A surface rich in arginine and lysine asks two things of a binder: partners for the charged tips of those side chains, and cover for the greasy stems beneath them. That is the problem at this site on NsrR, a nitrite-sensitive transcriptional repressor from Micrococcaceae. All structures and binding outcomes here are computed, not measured.

Target sequence: MRINAFSDVCLRLLMLLASRPDTLLKTRDIAEAIDIPYNQVSKAVHRLGQLGHLDVKRGRTGGVQINPSGLSLGAGTLLRSLEGQGDLAECTTADGADACPLIAGCRLRTALGRAQEAFYQELDRWPIRDLATSPALRTLPFPTFP

Starting minibinder, 72 residues: GLSDIIEELEEMLDDIDFLMDDVVIFFMDEEDKEENKDEREELDKIFDIIMNEMDKEYDAIKRAYEEVAALA

The two are predicted to dock like this:
Amino acid sequence: MRINAFSDVCLRLLMLLASRPDTLLKTRDIAEAIDIPYNQVSKAVHRLGQLGHLDVKRGRTGGVQINPSGLSLGAGTLLRSLEGQGDLAECTTADGADACPLIAGCRLRTALGRAQEAFYQELDRWPIRDLATSPALRTLPFPTFP
Amino acid sequence: GLSDIIEELEEMLDDIDFLMDDVVIFFMDEEDKEENKDEREELDKIFDIIMNEMDKEYDAIKRAYEEVAALA
């Protein structure tokens, strides 16, 4: 099982913001701190703001801040919203289902679907605030911005 | 004086950030449209070109800001 690159950026962004929930952080400072290109971080900020998990304030005194919705967000719920019902195996896709000669009543397809849902349910036991308690997140340096 | 130059450079950095935010919003909204589904890869390439050029301009202005601030 592997989450996509954009979902990984969104998770890293949320964990960093949740480690400093009372601080507005500049998108450029975030990108430098987590070593991810600015354009990818800016896309993640926009998407998470659309989903209602970040507050974004423009201007020199502005920045990005996680809100209570983002802090309480389950990691599985986040991944569902970003990836949808992702395909664990070829037979769980519409195209794979059509091509599979065993599709009718297939126990493998049922088992894989349950495993995928268990993956998201397990991640939902971890709100973002709990994932963000790592000491390494609290020690990340931020450059001074003018 | 130097303080006027510093203030102007700070304003230019903010303006570039605002424009980059607008580019992100525009391209993500266009890529979300079903009618553009087949063009998403090309839109991503165009987005990256624009963002990379704007980031170069930001870096150049930031370096100038840092040099002027060191004089003050």
């Amino acid at each position: 099982m592997r989450i996509n690159a954009f979902s990984d950026v969104c998770l890293r962004l949320l964990m960093l913001l949740a480690s400093r929930p009372d601080t507005l952080l500049k998108t450029r400072d975030i990108a430098e701190a987590i070593d991810i290109p600015y354009n990818q971080v800016s896309k993640a900020v926009h998407r998470l703001g659309q989903l209602g998990h970040l507050d974004v304030k423009r201007g020199r005194t502005g920045g990005v801040q996680i809100n209570p919705s983002g802090l309480s967000l389950g990691a599985g719920t986040l991944l569902r919203s970003l990836e949808g019902q992702g395909d664990l195996a070829e037979c769980t896709t519409a195209d794979g289902a059509d091509a599979c000669p065993l599709i009718a009543g297939c126990r493998l397809r049922t088992a894989l679907g349950r495993a995928q849902e268990a993956f998201y349910q397990e991640l939902d036991r971890w709100p973002i605030r709990d994932l963000a308690t790592s000491p390494a997140l609290r020690t990340l340096p931020f450059p001074t911005f003018p | 004086g130097l303080s006027d130059i510093i203030e102007e450079l700070e304003e230019m950095l903010d303006d570039i950030d605002f424009l980059m935010d607008d580019v992100v919003i525009f391209f993500m909204d266009e890529e979300d449209k079903e009618e553009n589904k087949d063009e998403r890869e090309e839109l991503d390439k165009i987005f990256d070109i624009i963002m990379n050029e704007m980031d170069k301009e930001y870096d150049a202005i930031k370096r100038a800001y840092e040099e002027v601030a060191a004089l003050a």

The binder meets the target with two helices. Each trial mutates the best design so far, which I call the parent.

Trial 1 changes Phe18 to Asp and Tyr58 to Phe, and the variant is predicted to bind worse than the parent. On the first helix, Asp18 keeps the backbone hydrogen bond and packing with target Arg58, but trades packing on target Gly59 for a hydrogen bond to its backbone. On the second, Phe58 still lies against target Arg28. Either the lost ring or the lost hydroxyl could be responsible.

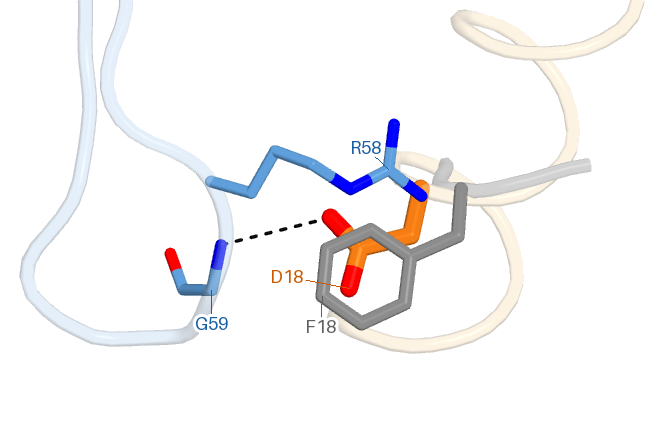
Phe18 to Asp beside target Arg58 and Gly59, with the old side chain gray, the new one orange and target residues blue. Here and below, any dashes link polar atoms that lie close in one sampled model; the description keeps to bonds found in a majority of the models.

Trial 2 takes Glu10 to Leu and Val24 to His, and binding is expected to be strongly disfavoured. In the parent's first helix, Glu10 only grazes target Arg60, while Val24 nestles against target Ser42, Lys43 and His46. The variant has no reliable placement. A larger, polar ring may fit poorly in the valine's space.

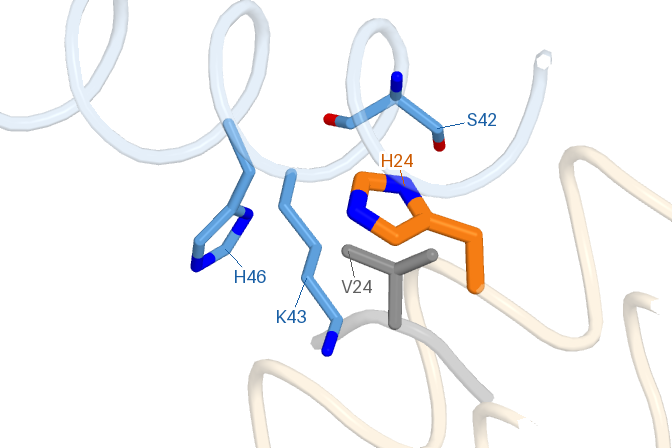
Val24 to His, with target Ser42, Lys43 and His46.

Following Phe18 to Met and Met28 to Asn in trial 3, the modelled complex is far less stable. Binder Met28, on the first helix, normally stretches across target Lys43, His46 and Arg47. Short, polar asparagine probably covers them poorly, but the Phe18 ring goes too, and there is no trustworthy pose to inspect.

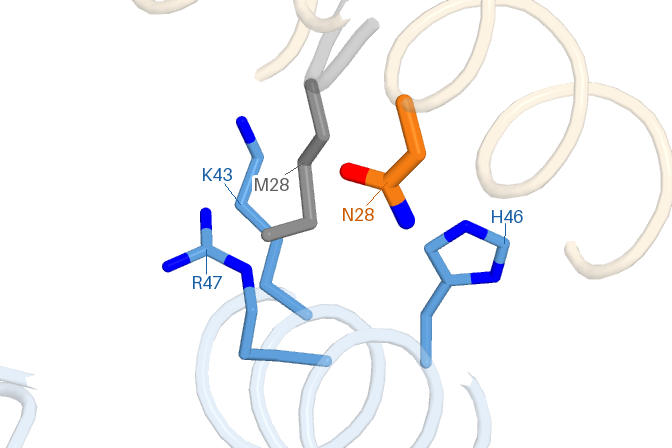
Met28 to Asn, with target Lys43, His46 and Arg47.

After Phe18 to Tyr and Met28 to Tyr in trial 4, predicted affinity stands far below the parent's. The docking is again uncertain. One mutation adds a hydroxyl by the target's Arg58 loop, while the other replaces a pliable chain with a rigid ring against its His46 helix. I suspect the latter, though neither is tested alone.

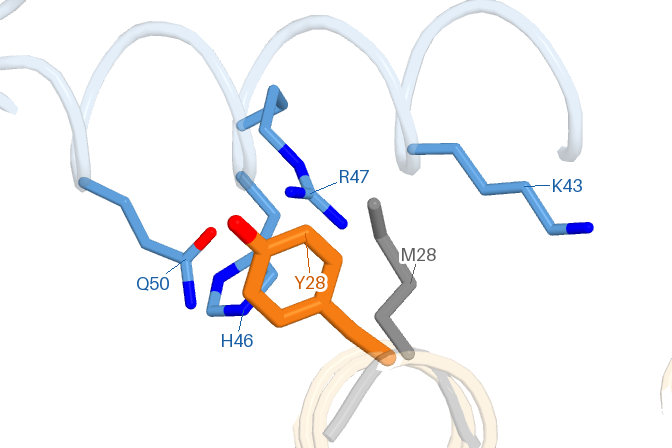
Met28 to Tyr laid onto the parent's pose, with target Lys43, His46, Arg47 and Gln50.

Trial 5 is Val24 to Phe with Lys62 to Glu, and computed affinity worsens sharply. Binder Lys62, on the second helix, has no regular partner to lose, and the variant finds no convincing pose. Phenylalanine keeps position 24 hydrophobic, so its bulk against target Ser42, Lys43 and His46 is a plausible cause.

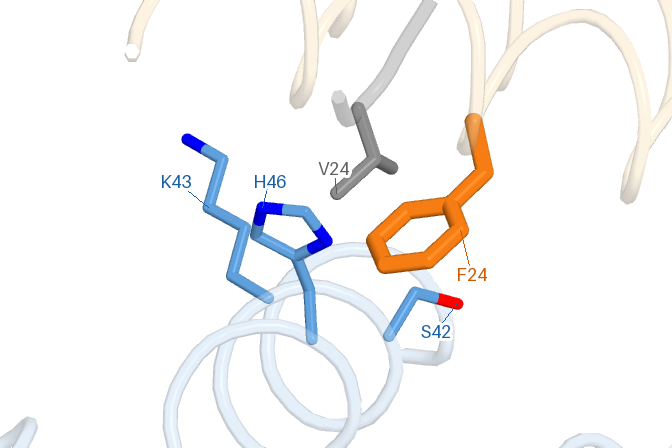
Val24 to Phe, with target Ser42, Lys43 and His46.

With Met20 to Gly and Lys62 to Met, the trial 6 variant is predicted to bind about as well as the parent. Glycine gives up the first helix's packing on target Tyr38, while Met62 reaches target Phe145 and binder Glu31 gains a salt bridge to target Lys43. These changes may cancel, and the starting design remains the parent.

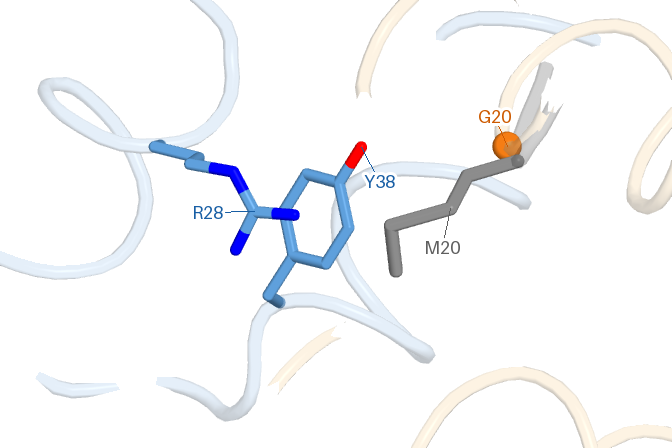
Met20 to Gly, with target Arg28 and Tyr38.

Under Met28 to Trp and Phe47 to Tyr in trial 7, the modelled interaction is heavily disfavoured. The binder shifts, putting Trp28 on target Val45, His46 and Val56. Binder Phe47, on the second helix, originally rests on target Asn39 and Lys43; tyrosine keeps the lysine contact and hydrogen bonds to target Ser42 and the Asn39 backbone. Binder Phe18 slips from target Arg58 to Arg60. The new contacts apparently cannot replace the original fit.

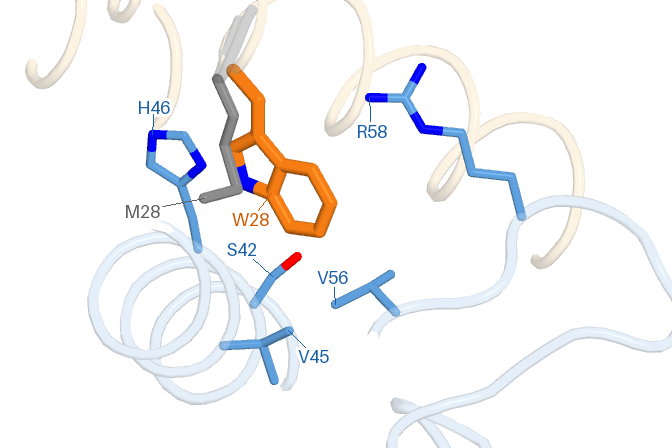
Met28 to Trp, the old binder laid onto the new pose, with target Ser42, Val45, His46, Val56 and Arg58.

Trial 8 changes Asp14 to Asn and Tyr65 to Trp, and the complex is predicted to be more stable. On the first helix, Asn14 still packs against target Arg60 but exchanges a salt bridge for a hydrogen bond to its backbone. On the second, Trp65 meets target Pro146, where tyrosine has no lasting contact. Binder Glu7 also gains a backbone hydrogen bond with target Arg60, and binder Glu31 pairs with target Lys43. Aromatic rings sit well on proline, but either mutation could supply the gain. Both carry forward into the new parent.

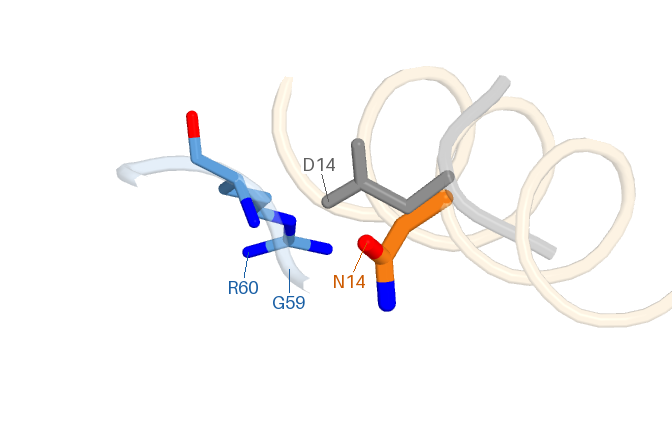
Asp14 to Asn, with target Gly59 and Arg60.

After Val24 to Tyr and Tyr58 to Pro in trial 9, computed affinity falls far below the parent's. No dependable pose emerges. Tyrosine likely crowds the target helix around Lys43, while proline removes the ring lying on target Arg28 and may distort the binder's second helix.

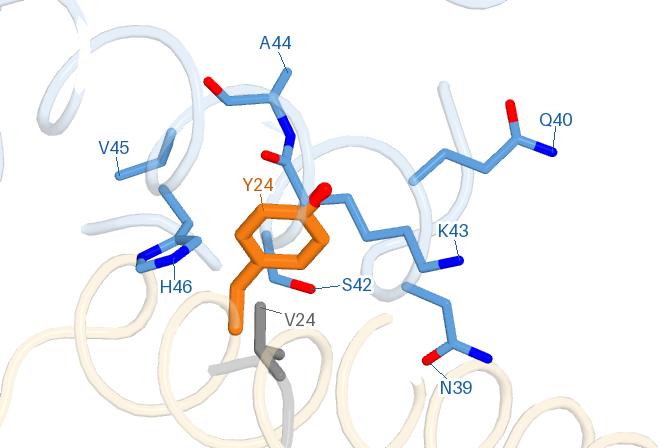
Val24 to Tyr laid onto the parent's pose, with target residues including Ser42, Lys43 and His46.

Trial 10 pairs Val24 to His with Asp48 to Ala, and predicted affinity worsens greatly. Alanine cannot make the hydrogen bond from the second helix to target Asn39, and the binder's placement is unresolved. Histidine at position 24 has now fared badly with different companions, which strengthens the case for crowding.

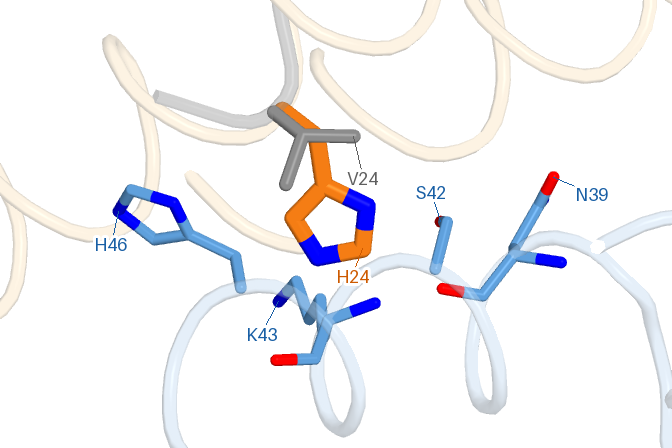
Val24 to His laid onto the parent's pose, with target Asn39, Ser42, Lys43 and His46.

Trial 11, Asp48 to Asn with Met51 to Thr, is expected to bind about as well as the parent. Asn48 moves its hydrogen bond to target Gln40. Thr51, a turn along, loses target Tyr38 but packs and hydrogen bonds with target Asn39. Binder Asp17 picks up that tyrosine, while binder Glu7 and Asn14 lose their hydrogen bonds with target Arg60. It looks like an even exchange, and the parent stays.

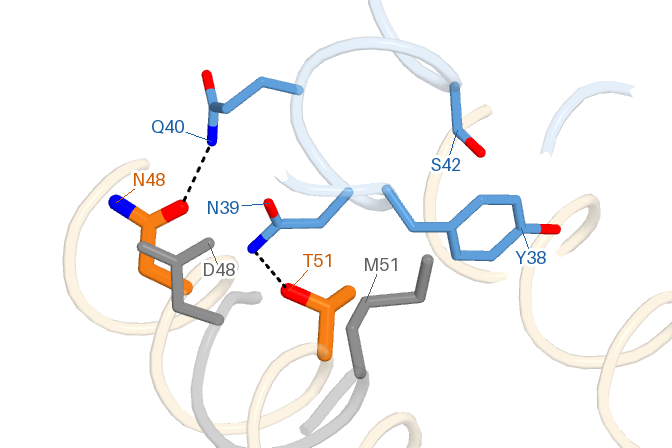
Met51 to Thr and Asp48 to Asn, with target Tyr38, Asn39, Gln40 and Ser42.

Under Asp21 to Gln and Asp32 to Gln in trial 12, modelled binding is essentially unaffected. These first-helix aspartates form salt bridges with target Arg58 and Arg47, respectively. Gln21 instead hydrogen bonds and packs with Arg58, and Gln32 turns to target Gln50. Neutral contacts seem able to stand in for charged ones here, but neither mutation is kept.

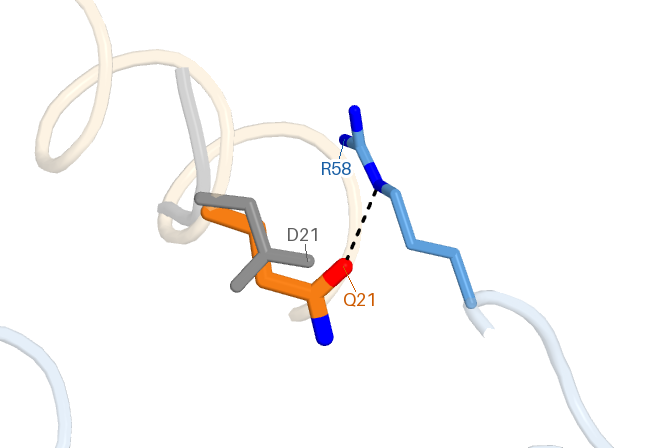
Asp21 to Gln, with target Arg58.

Following Asp32 to Gly and Tyr58 to Ile in trial 13, the computed complex is much less stable. Glycine cannot pair with target Arg47 and tends to loosen helices, while isoleucine offers target Arg28 no flat ring. Without a credible pose, both explanations remain open.

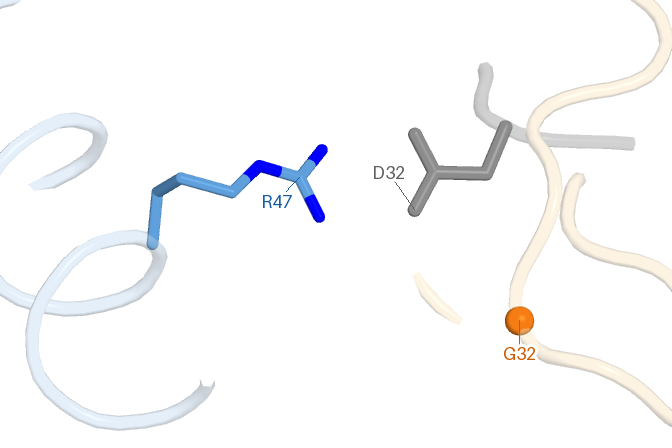
Asp32 to Gly laid onto the parent's pose, with target Arg47.

Trial 14 takes Asp21 to Gly and Phe47 to Trp, leaving predicted affinity far below the parent's. Gly21 loses the bridge to target Arg58, and Trp47 holds target Lys43 but not Asn39. Despite new polar contacts elsewhere, binder Val24 comes off target His46 and hydrogen bonds with target Arg60 disappear. The larger ring may be unseating the binder.

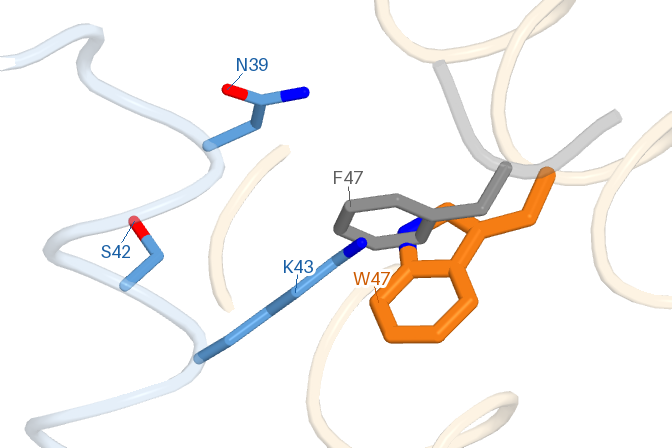
Phe47 to Trp, with target Asn39, Ser42 and Lys43.

Trial 15 is Met20 to Tyr with Phe47 to Tyr, and modelled affinity worsens steeply. Tyr20 touches target Arg28 as well as Tyr38, and Tyr47 adds a hydrogen bond to the target Asn39 backbone. Those local gains do not explain the result. The cost may lie elsewhere, as binder Val24 loses target Lys43 and binder Glu7 loses its hydrogen bond with target Arg60.

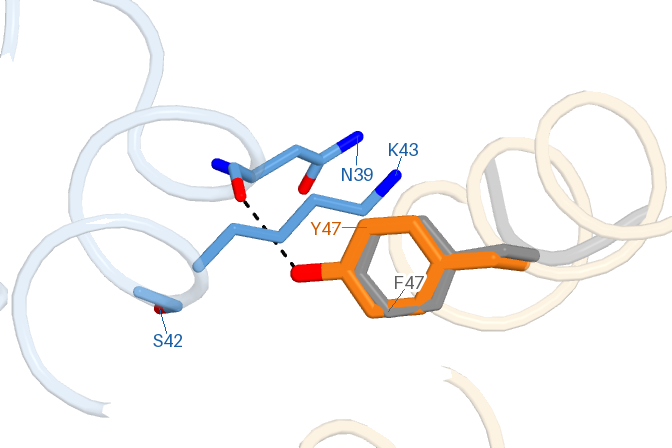
Phe47 to Tyr, with target Asn39, Ser42 and Lys43.

With Met20 to Gln and Asp21 to Glu, the trial 16 variant is predicted to bind better than the parent. Gln20 preserves packing on target Tyr38 and adds a hydrogen bond to target Arg28. Glu21 keeps the salt bridge to target Arg58 and, being one methylene longer, also lies against it. Binder Glu7 gains a salt bridge to target Arg60. Both new side chains offer a carbon stem with a polar tip, which plausibly suits this surface. Together they enter the new parent.

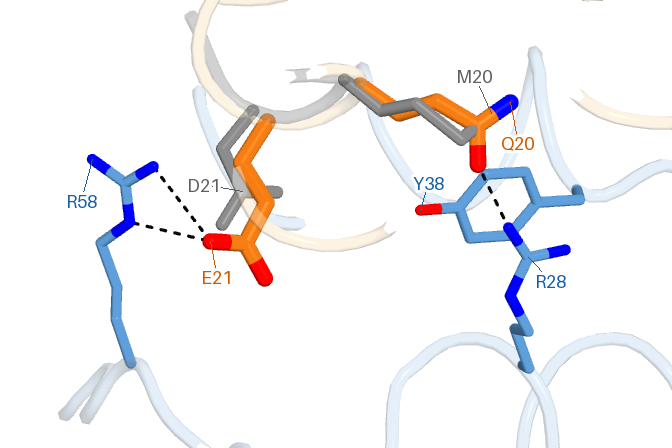
Met20 to Gln and Asp21 to Glu, with target Arg28, Tyr38 and Arg58.

Under Glu7 to Asp and Lys62 to Arg in trial 17, binding is expected to be about unchanged. The shorter Asp7, early in the first helix, keeps the backbone hydrogen bond with target Arg60 but loses the salt bridge. Arg62, unlike lysine, pairs with target Glu32 and leans on target Phe145. Gain may offset loss, and the parent stays.

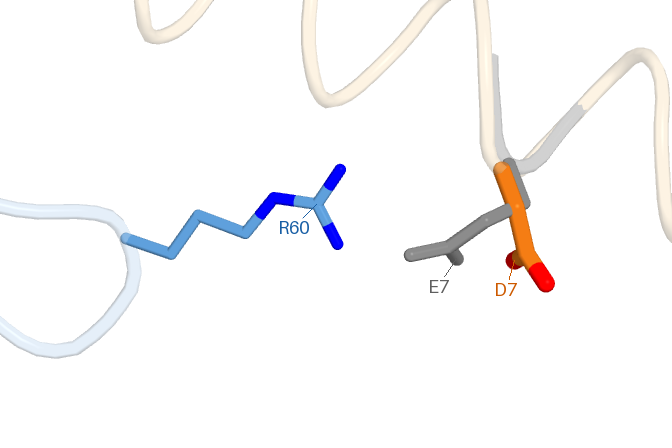
Glu7 to Asp, with target Arg60.

Following Glu7 to Asp and Phe18 to Glu in trial 18, the modelled complex is about equally stable. This time Asp7 retains only the salt bridge to target Arg60. Glu18 gives up the ring's packing, keeps the backbone hydrogen bond with target Arg58 and adds a bond to the target Gly59 backbone. Binder Glu10 and Asn14 gain contacts with that loop, perhaps compensating. Neither mutation is kept.

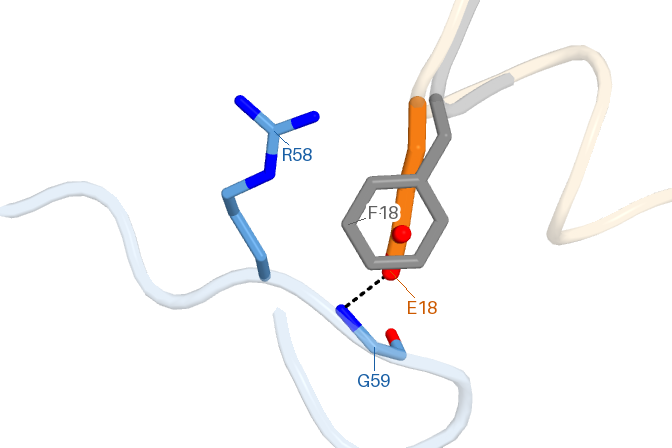
Phe18 to Glu, with target Arg58 and Gly59.

The best design comes from trial 16 and is predicted to bind far better than the start. It carries Asp14 to Asn, Met20 to Gln, Asp21 to Glu and Tyr65 to Trp.

Final sequence: GLSDIIEELEEMLNDIDFLQEDVVIFFMDEEDKEENKDEREELDKIFDIIMNEMDKEYDAIKRAWEEVAALA

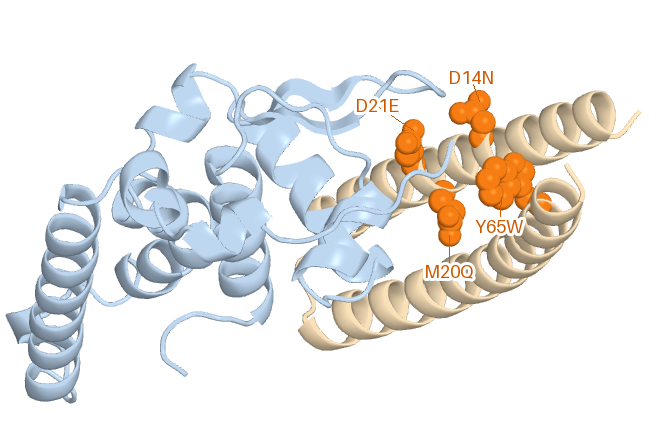
The final complex, with the target pale blue, the binder pale orange and side chains that differ from the start as orange spheres.

The predictions favour a closely fitted hydrophobic centre, with binder Val24, Met28 and Phe47 against the target helix from Asn39 to Arg47. Around it they favour acids, with binder Glu7 at target Arg60, Glu21 and Asp22 at target Arg58, and Asp17 and Asp55 at target Arg28. They also favour amides that both pack and hydrogen bond at binder positions 14 and 20, and tryptophan at 65 against target Pro146. Binder positions 18, 48, 51 and 62 tolerate some substitutions.

Avoid rings at binder position 24, asparagine or large aromatics at 28, and anything bigger than phenylalanine at 47, and keep binder Tyr58 on target Arg28. Mutations always come in pairs here, so these preferences are inferred, but every variant that alters one of those four positions is predicted to bind worse.